# Fitting a minibinder to a phosphohistidine phosphatase

A lone arginine stands out among the acidic, polar and hydrophobic residues that form this site on the target, a phosphohistidine phosphatase from Saccharopolyspora. Facing it is a helical minibinder of 69 residues. Every verdict on binding comes from a prediction about the interface, so structures and outcomes alike are computed rather than measured.

Target sequence: MTGKNRTLIVCRHAKADRPDGGSDFERPLAARGRKDAPVAGKWMRNNAPGVELVVCSPALRAKQTWELLGAELASAPTVRYEQDVYDATTGDLLAVVNGLPEIVRTVLLVGHNPGFEGLVSLLTRRTHEMRTAAVAVLSGPGDWSEITPGWAELVGSTVPRG

Starting binder: MKLTERQKKIVAFGLYLIAEALKKGEKSEIEAIAEFFDFAESLGEIKFAKRANRILSRLYKELRRERRQ

Computed backbone of the complex, before any changes:
Amino acid sequence: MTGKNRTLIVCRHAKADRPDGGSDFERPLAARGRKDAPVAGKWMRNNAPGVELVVCSPALRAKQTWELLGAELASAPTVRYEQDVYDATTGDLLAVVNGLPEIVRTVLLVGHNPGFEGLVSLLTRRTHEMRTAAVAVLSGPGDWSEITPGWAELVGSTVPRG
Amino acid sequence: MKLTERQKKIVAFGLYLIAEALKKGEKSEIEAIAEFFDFAESLGEIKFAKRANRILSRLYKELRRERRQ
Repeated sequence: MTGKNRTLIVCRHAKADRPDGGSDFERPLAARGRKDAPVAGKWMRNNAPGVELVVCSPALRAKQTWELLGAELASAPTVRYEQDVYDATTGDLLAVVNGLPEIVRTVLLVGHNPGFEGLVSLLTRRTHEMRTAAVAVLSGPGDWSEITPGWAELVGSTVPRG
Repeated sequence: MKLTERQKKIVAFGLYLIAEALKKGEKSEIEAIAEFFDFAESLGEIKFAKRANRILSRLYKELRRERRQ
């Protein structure tokens, strides 16, 4: 276990709509986002390790991104909806990562900026933008509970557009 | 729970970094978190820093919300 790599896949939700009268939490994907999310899933199927666990913001736009992306994956991972990923700071997200179950090796996070691009930048110690539907594949050594700033190399990324 | 002297220094530094990150244009959250962990590493206290980060991140988020209002 010690010394084996972990893979953290970070996906910012796809482009969302902003209908009148709705709460932020309930904003759905826009048409562009519904086209892009499956492309992210197809890219992941071909370019990233198989996902074992998804930790997804419960906001509608993130759920919809996961659902469309996930339909393209080779297998169905376990999914957890975590309130702590909604409106998360970068520090909140590091704490979420530190609490991931040690038995899983490949985890997908789905959520929101600016926390998500902050997390990628913190873990790689390099500035990295996360556009909507962008996917960043991070790899590093050791257990989830041991992850600190600078832990990862960015081993793949995409900004999918359908 | 009783904190060691090193742990007290880490908490004090974390609070300072939160204050700096809340100041307009002074320090980004990313820089603050990285400096916090670098300081804790220099004291051999990375395990404590991870625990403290959970609490300090909640404090930062709450203070940021209050400032925005």

Each step makes substitutions in the baseline, the best design so far, and is compared with it. Residues numbered up to 69 below belong to the binder, and all higher numbers belong to the target.

## Step 1: E29Q

What happens when E29Q removes a charge from binder helix 2? The glutamate rests against target T89 and T90, hydrogen bonding to T89 and to the backbone of T90 and G91.

Result: Predicted binding is reduced, and E29 stays. Glutamine keeps the bonds to T89 and T90 but loses the packing and the bond to G91, while binder K50 stops packing against target S145. A carboxylate probably suits this stretch better because both its oxygens can accept backbone hydrogen bonds.

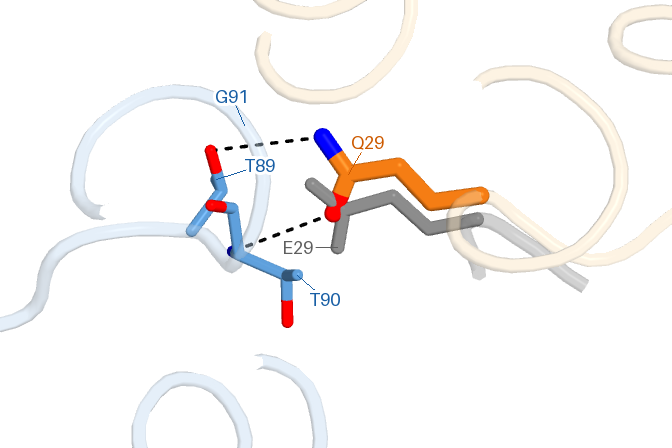
E29Q beside target T89, T90 and G91, with the old side chain gray, the new one orange and target residues blue. Only one of the repeated predictions is pictured each time, with dashes for its possible hydrogen bonds; the discussion ignores those that don't recur across predictions.

## Step 2: E29M and S57A

How does the binder respond to the nonpolar pair E29M and S57A? E29 hydrogen bonds along target T89 to G91, and S57, in helix 3, lies against G91 and D92.

Result: The pair has lower predicted affinity and is dropped. M29 finds no lasting contact, and A57 touches only G91. Elsewhere, binder I30 reaches S121 and R64 pairs with D87, while K50 loses its packing with S145. The missing hydrogen bonds are a plausible cost, though either substitution could be responsible.

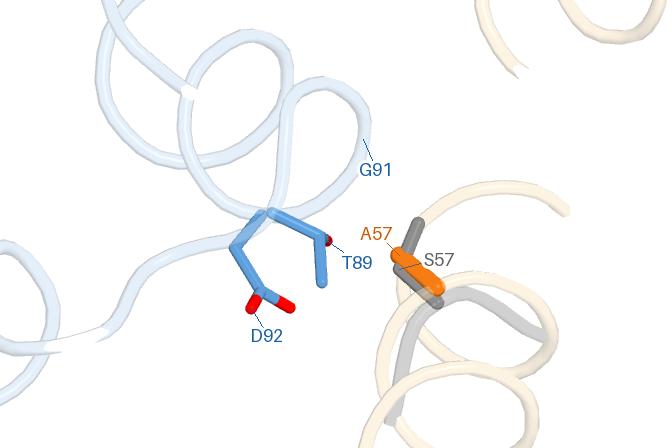
S57A with target T89, G91 and D92.

## Step 3: Y60F and K61D

What follows from Y60F and K61D, which remove a hydroxyl and reverse a charge in helix 3? Both original residues lean on target T89, and K61 also forms a salt bridge with D92 and a hydrogen bond to the D87 backbone.

Result: The baseline holds, as predicted binding is reduced. Both new residues still touch T89, but D61 loses the lysine's polar contacts and puts negative charge near D92. Repulsion may outweigh the new links from binder R65 and R68 to D87, although the effect of Y60F cannot be separated.

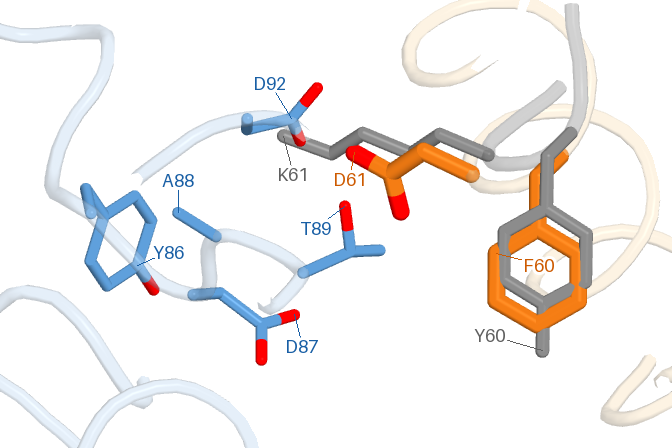
Y60F and K61D near target D87, T89 and D92.

## Step 4: I30L and Y60R

What do I30L and Y60R do together? I30, in helix 2, sits against target G118 and L122, while the Y60 ring covers T89.

Result: Predicted affinity is much lower, and neither substitution is kept. The binder cannot be placed reliably on the target, so there are no contacts to explain the loss or assign it to either change.

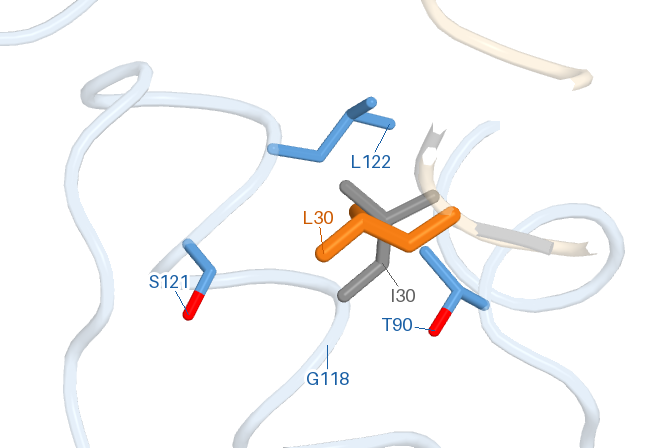
I30L with target T90, G118, S121 and L122.

## Step 5: Y60L

How does Y60L fare, exchanging the aromatic ring against target T89 for a shorter, branched side chain?

Result: Predicted binding is reduced, so tyrosine remains. L60 makes no consistent contact, and binder K50 again loses its packing with S145. Leucine may lack the reach and flat face needed to cover T89.

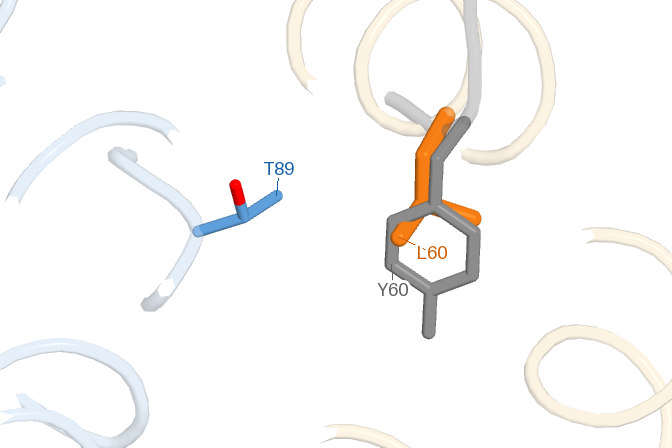
Y60L beside target T89.

## Step 6: E29D and R54F

What comes of shortening an acid with E29D while adding a ring with R54F? E29 bonds to the target's T89 to G91 stretch, and R54, in helix 3, lies over A95.

Result: With lower predicted affinity, this variant is set aside. D29 only grazes T89 and T90, and F54 hardly meets A95, although binder R58 gains a salt bridge to D84. Aspartate may be too short for glutamate's hydrogen bonds, but both substitutions could contribute.

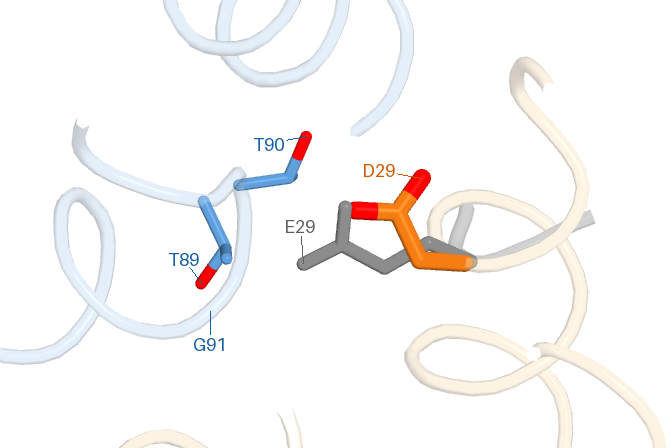
E29D with target T89, T90 and G91.

## Step 7: R54N

What is the effect of R54N, which puts a short, neutral amide where arginine lies across target A95?

Result: Predicted binding is reduced, and R54 is retained. Asparagine scarcely reaches A95. Since phenylalanine also made little contact, arginine's long, flexible chain may be what fits here, and its charge may suit the acidic surroundings.

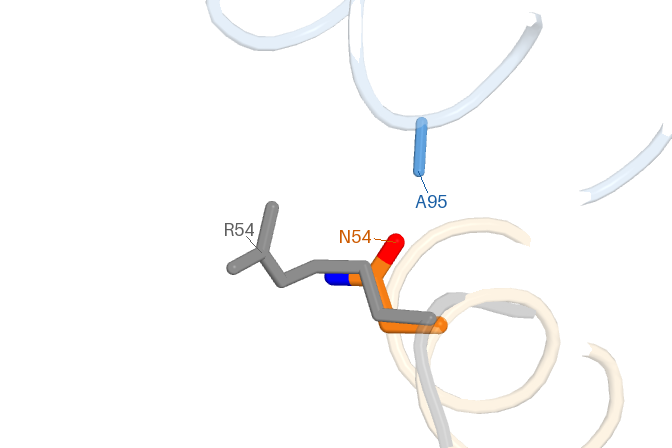
R54N beside target A95.

## Step 8: K61E

How does the charge reversal K61E play out alone? The lysine touches target T89, bonds to the D87 backbone and pairs with D92.

Result: Predicted binding is sharply reduced, so the baseline keeps K61. Glutamate retains only the T89 packing and sits close to D92, while binder K50 loses its packing with S145. As with K61D, a salt bridge gives way to neighbouring like charges, which likely explains the loss.

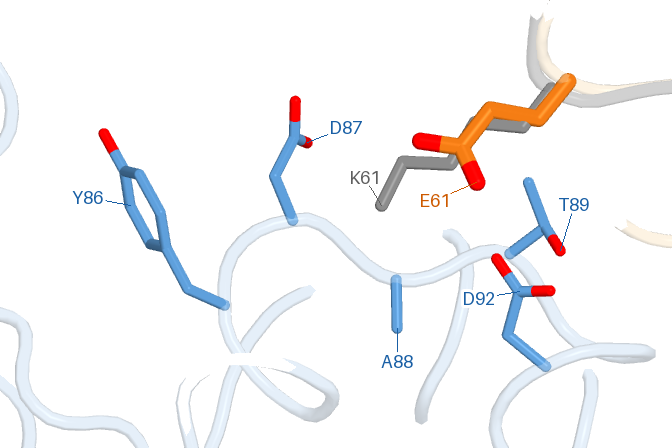
K61E near target D87, T89 and D92.

## Step 9: E29R

What does E29R bring, placing a long, positive side chain where glutamate hydrogen bonds to target T89, T90 and G91?

Result: Predicted affinity is lower, and the starting design remains the baseline. R29 has no stable partner, though binder I30 now touches T90. Every replacement tried at position 29 loses hydrogen bonding, suggesting that glutamate's length and charge both matter in this pose.

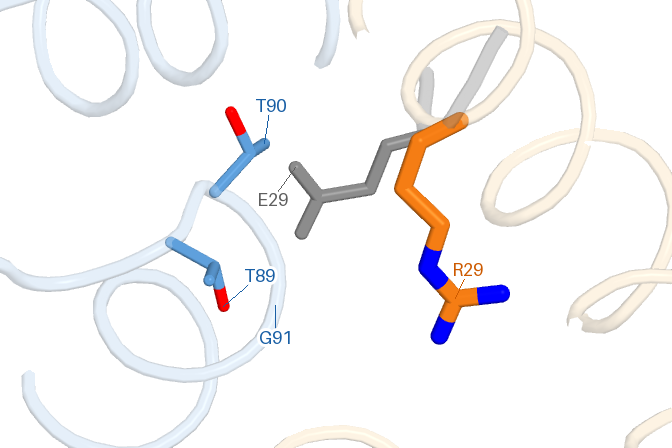
E29R with target T89, T90 and G91.

## Step 10: I30V

What happens when I30V trims one carbon from the side chain facing target G118 and L122?

Result: Predicted binding is greatly improved, and I30V enters the baseline. Valine keeps those contacts and adds S121. Glycine has no side chain, so the target helix can be approached closely at G118, and a compact hydrophobic residue probably settles there more easily.

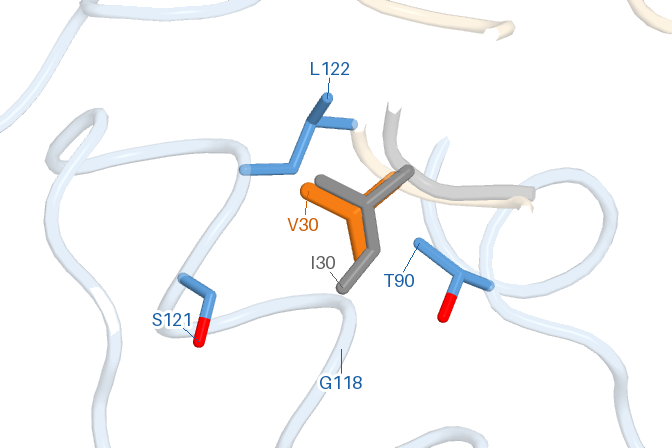
I30V with target T90, G118, S121 and L122.

## Step 11: V30N and D38E

How do V30N and D38E affect helix 2? V30 nestles against target G118, S121 and L122, and D38 forms a salt bridge with R125, the site's lone arginine.

Result: Both are discarded, since predicted affinity is far lower. N30 touches G118 and L122 and hydrogen bonds to T90 and the G118 backbone, but loses S121. E38 loses R125, and binder E29 gives up its bonds to T89 and G91. The cost may come from burying a polar amide, breaking the salt bridge, or both.

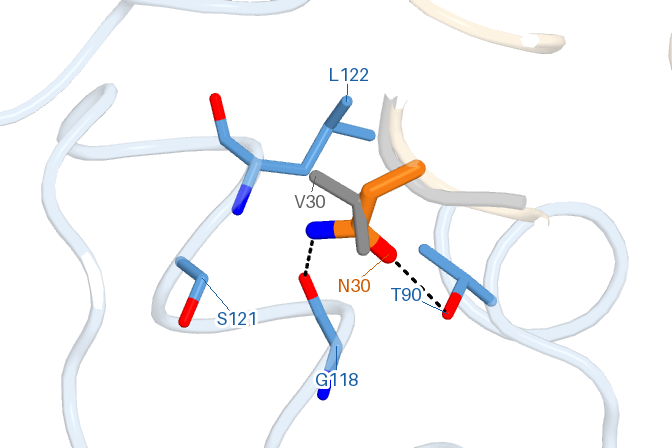
V30N with target T90, G118, S121 and L122.

## Step 12: K23E and E26P

What do K23E in helix 1 and E26P in helix 2 change, given that neither original residue keeps contact with the target?

Result: Predicted binding is reduced, leaving the baseline as it is. E23 has no steady partner, while P26 meets target P114. These contacts do not explain the decline.

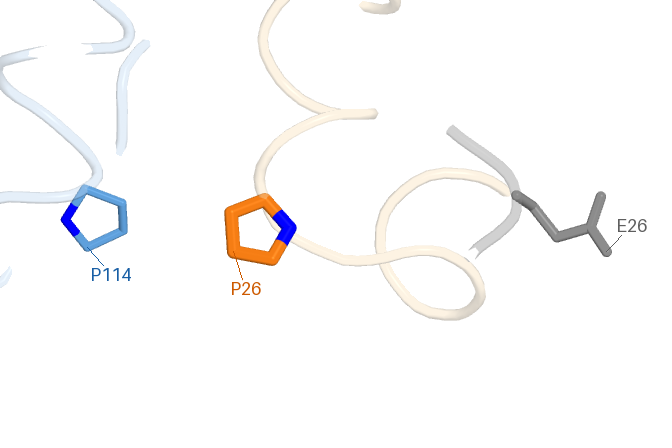
E26P near target P114, with the old binder overlaid on the new pose.

## Step 13: D38W and N53F

How does the interface take the aromatic substitutions D38W and N53F? D38 pairs with target R125, and N53, in helix 3, hydrogen bonds to the G91 backbone.

Result: Predicted binding is greatly reduced, and the pair is left behind. F53 lies against G91 and L94, W38 has no lasting contact, and binder E29 stops packing against T89. The new packing apparently cannot replace the lost polar contacts. As in step 11, a large drop accompanies loss of the R125 bridge, but neither step isolates it.

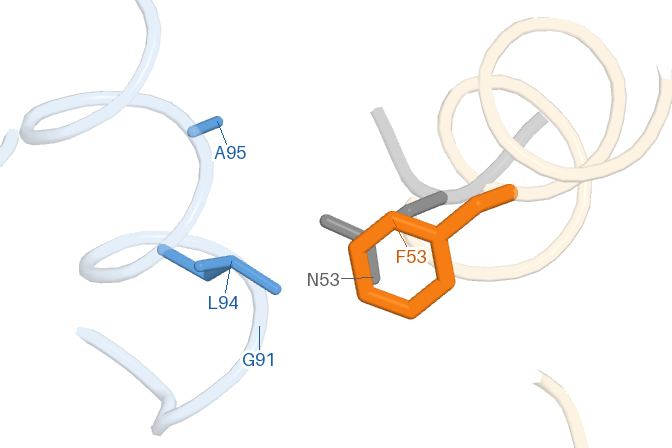
N53F with target G91, L94 and A95.

## Step 14: E26P and K50I

What happens when E26P is paired with K50I in helix 3? E26 has no regular target partner, and in the current baseline K50 bonds to the S145 backbone and touches T148.

Result: Predicted affinity is higher, and both substitutions join the baseline. I50 fits against N98, E146 and T148, while P26 makes no steady contact. Binder E29 loses its T89 contacts and its bond to the T90 backbone. Broader packing at position 50 is a plausible source of the gain, but proline may also reshape the nearby helix, and neither is tested alone.

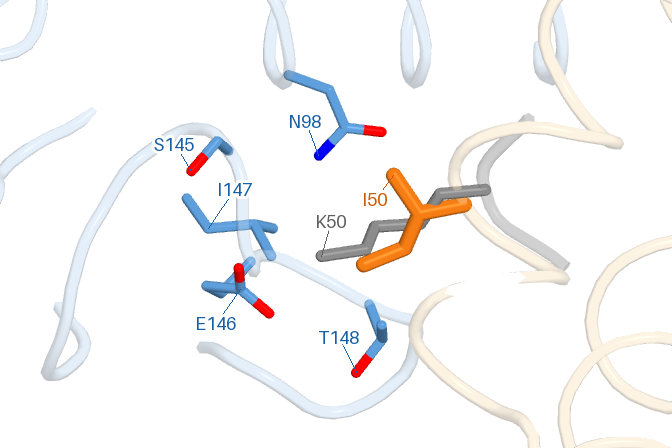
K50I with target N98 and S145 to T148.

## Step 15: R6K and Y16E

What is the effect of R6K and Y16E, at helix 1 positions with no persistent target contact?

Result: Predicted binding is essentially unchanged, so the baseline stands. Neither new residue engages the target, although binder V30 loses touch with S121. These positions probably tolerate the pair because they lie outside the interface.

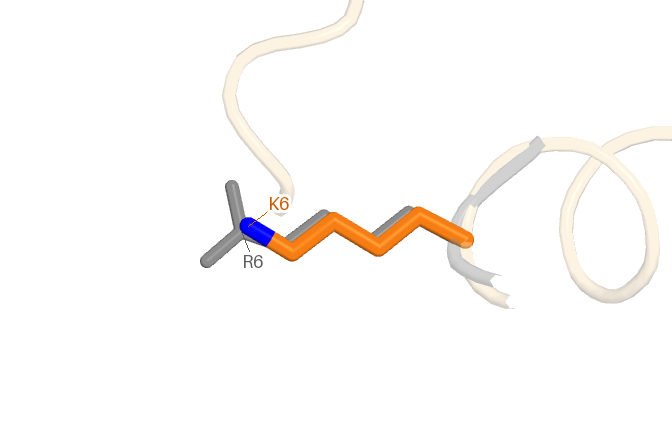
R6K, with no target residue near enough to be drawn.

## Step 16: K47Y and Y60G

How does helix 3 fare when K47Y adds a ring and Y60G removes one? K47 only brushes target E146, and Y60 rests on T89.

Result: Lower predicted affinity rules out the pair. Y47 settles against E146, but G60 loses T89. That loss echoes Y60L, and glycine may also loosen the helix, though a cost from K47Y cannot be excluded.

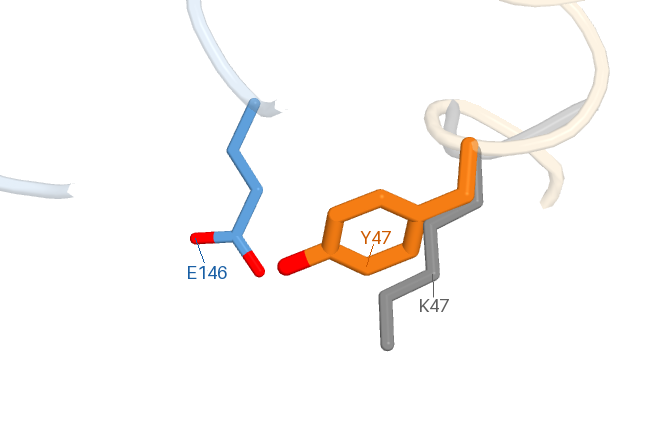
K47Y beside target E146.

## The best design

The best design comes from step 14 and carries E26P, I30V and K50I. Its predicted affinity is far higher than that of the starting binder, and its interface is modelled with confidence.

Final binder: MKLTERQKKIVAFGLYLIAEALKKGPKSEVEAIAEFFDFAESLGEIKFAIRANRILSRLYKELRRERRQ

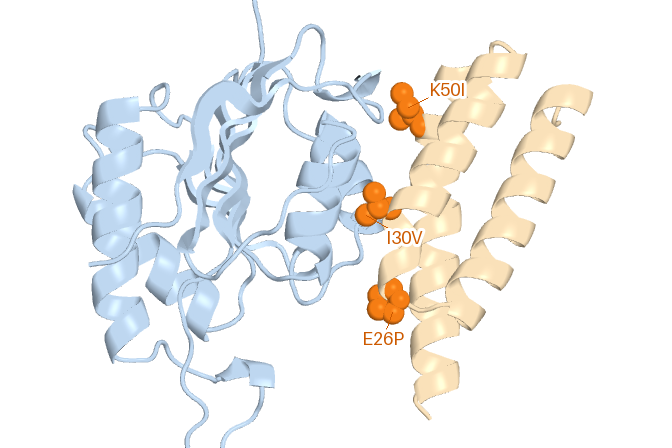
The final complex, with the target pale blue, the binder pale orange and the side chains changed by E26P, I30V and K50I as orange spheres.

## What this target wants

The predictions favor hydrophobic packing from binder helix 2. A compact valine at position 30, against target G118, S121 and L122, gives the clearest gain. I33 covers T90 and L122, and F37 meets L94, T148 and P149, though neither is varied here.

On helix 3, they favor a long side chain such as R54 over target A95 and a tyrosine at 60 on T89. Isoleucine at 50, against N98, E146 and T148, is favored together with proline at 26. The small polar residues N53 and S57 sit close to target G91.

Charges are best matched to the target's own: binder K61 with D92, D38 with R125, and R58 with D84. Only the first is probed by a single substitution. Glutamate is preferred at 29 in the starting pose, though it is not among the final design's steady contacts.

The predictions argue most clearly against an acid at 61, and also against shorter side chains at 54 and 60. Paired substitutions add more tentative warnings against leucine or asparagine at 30, a bulky ring at 53, and replacing the aspartate that faces the target's lone arginine.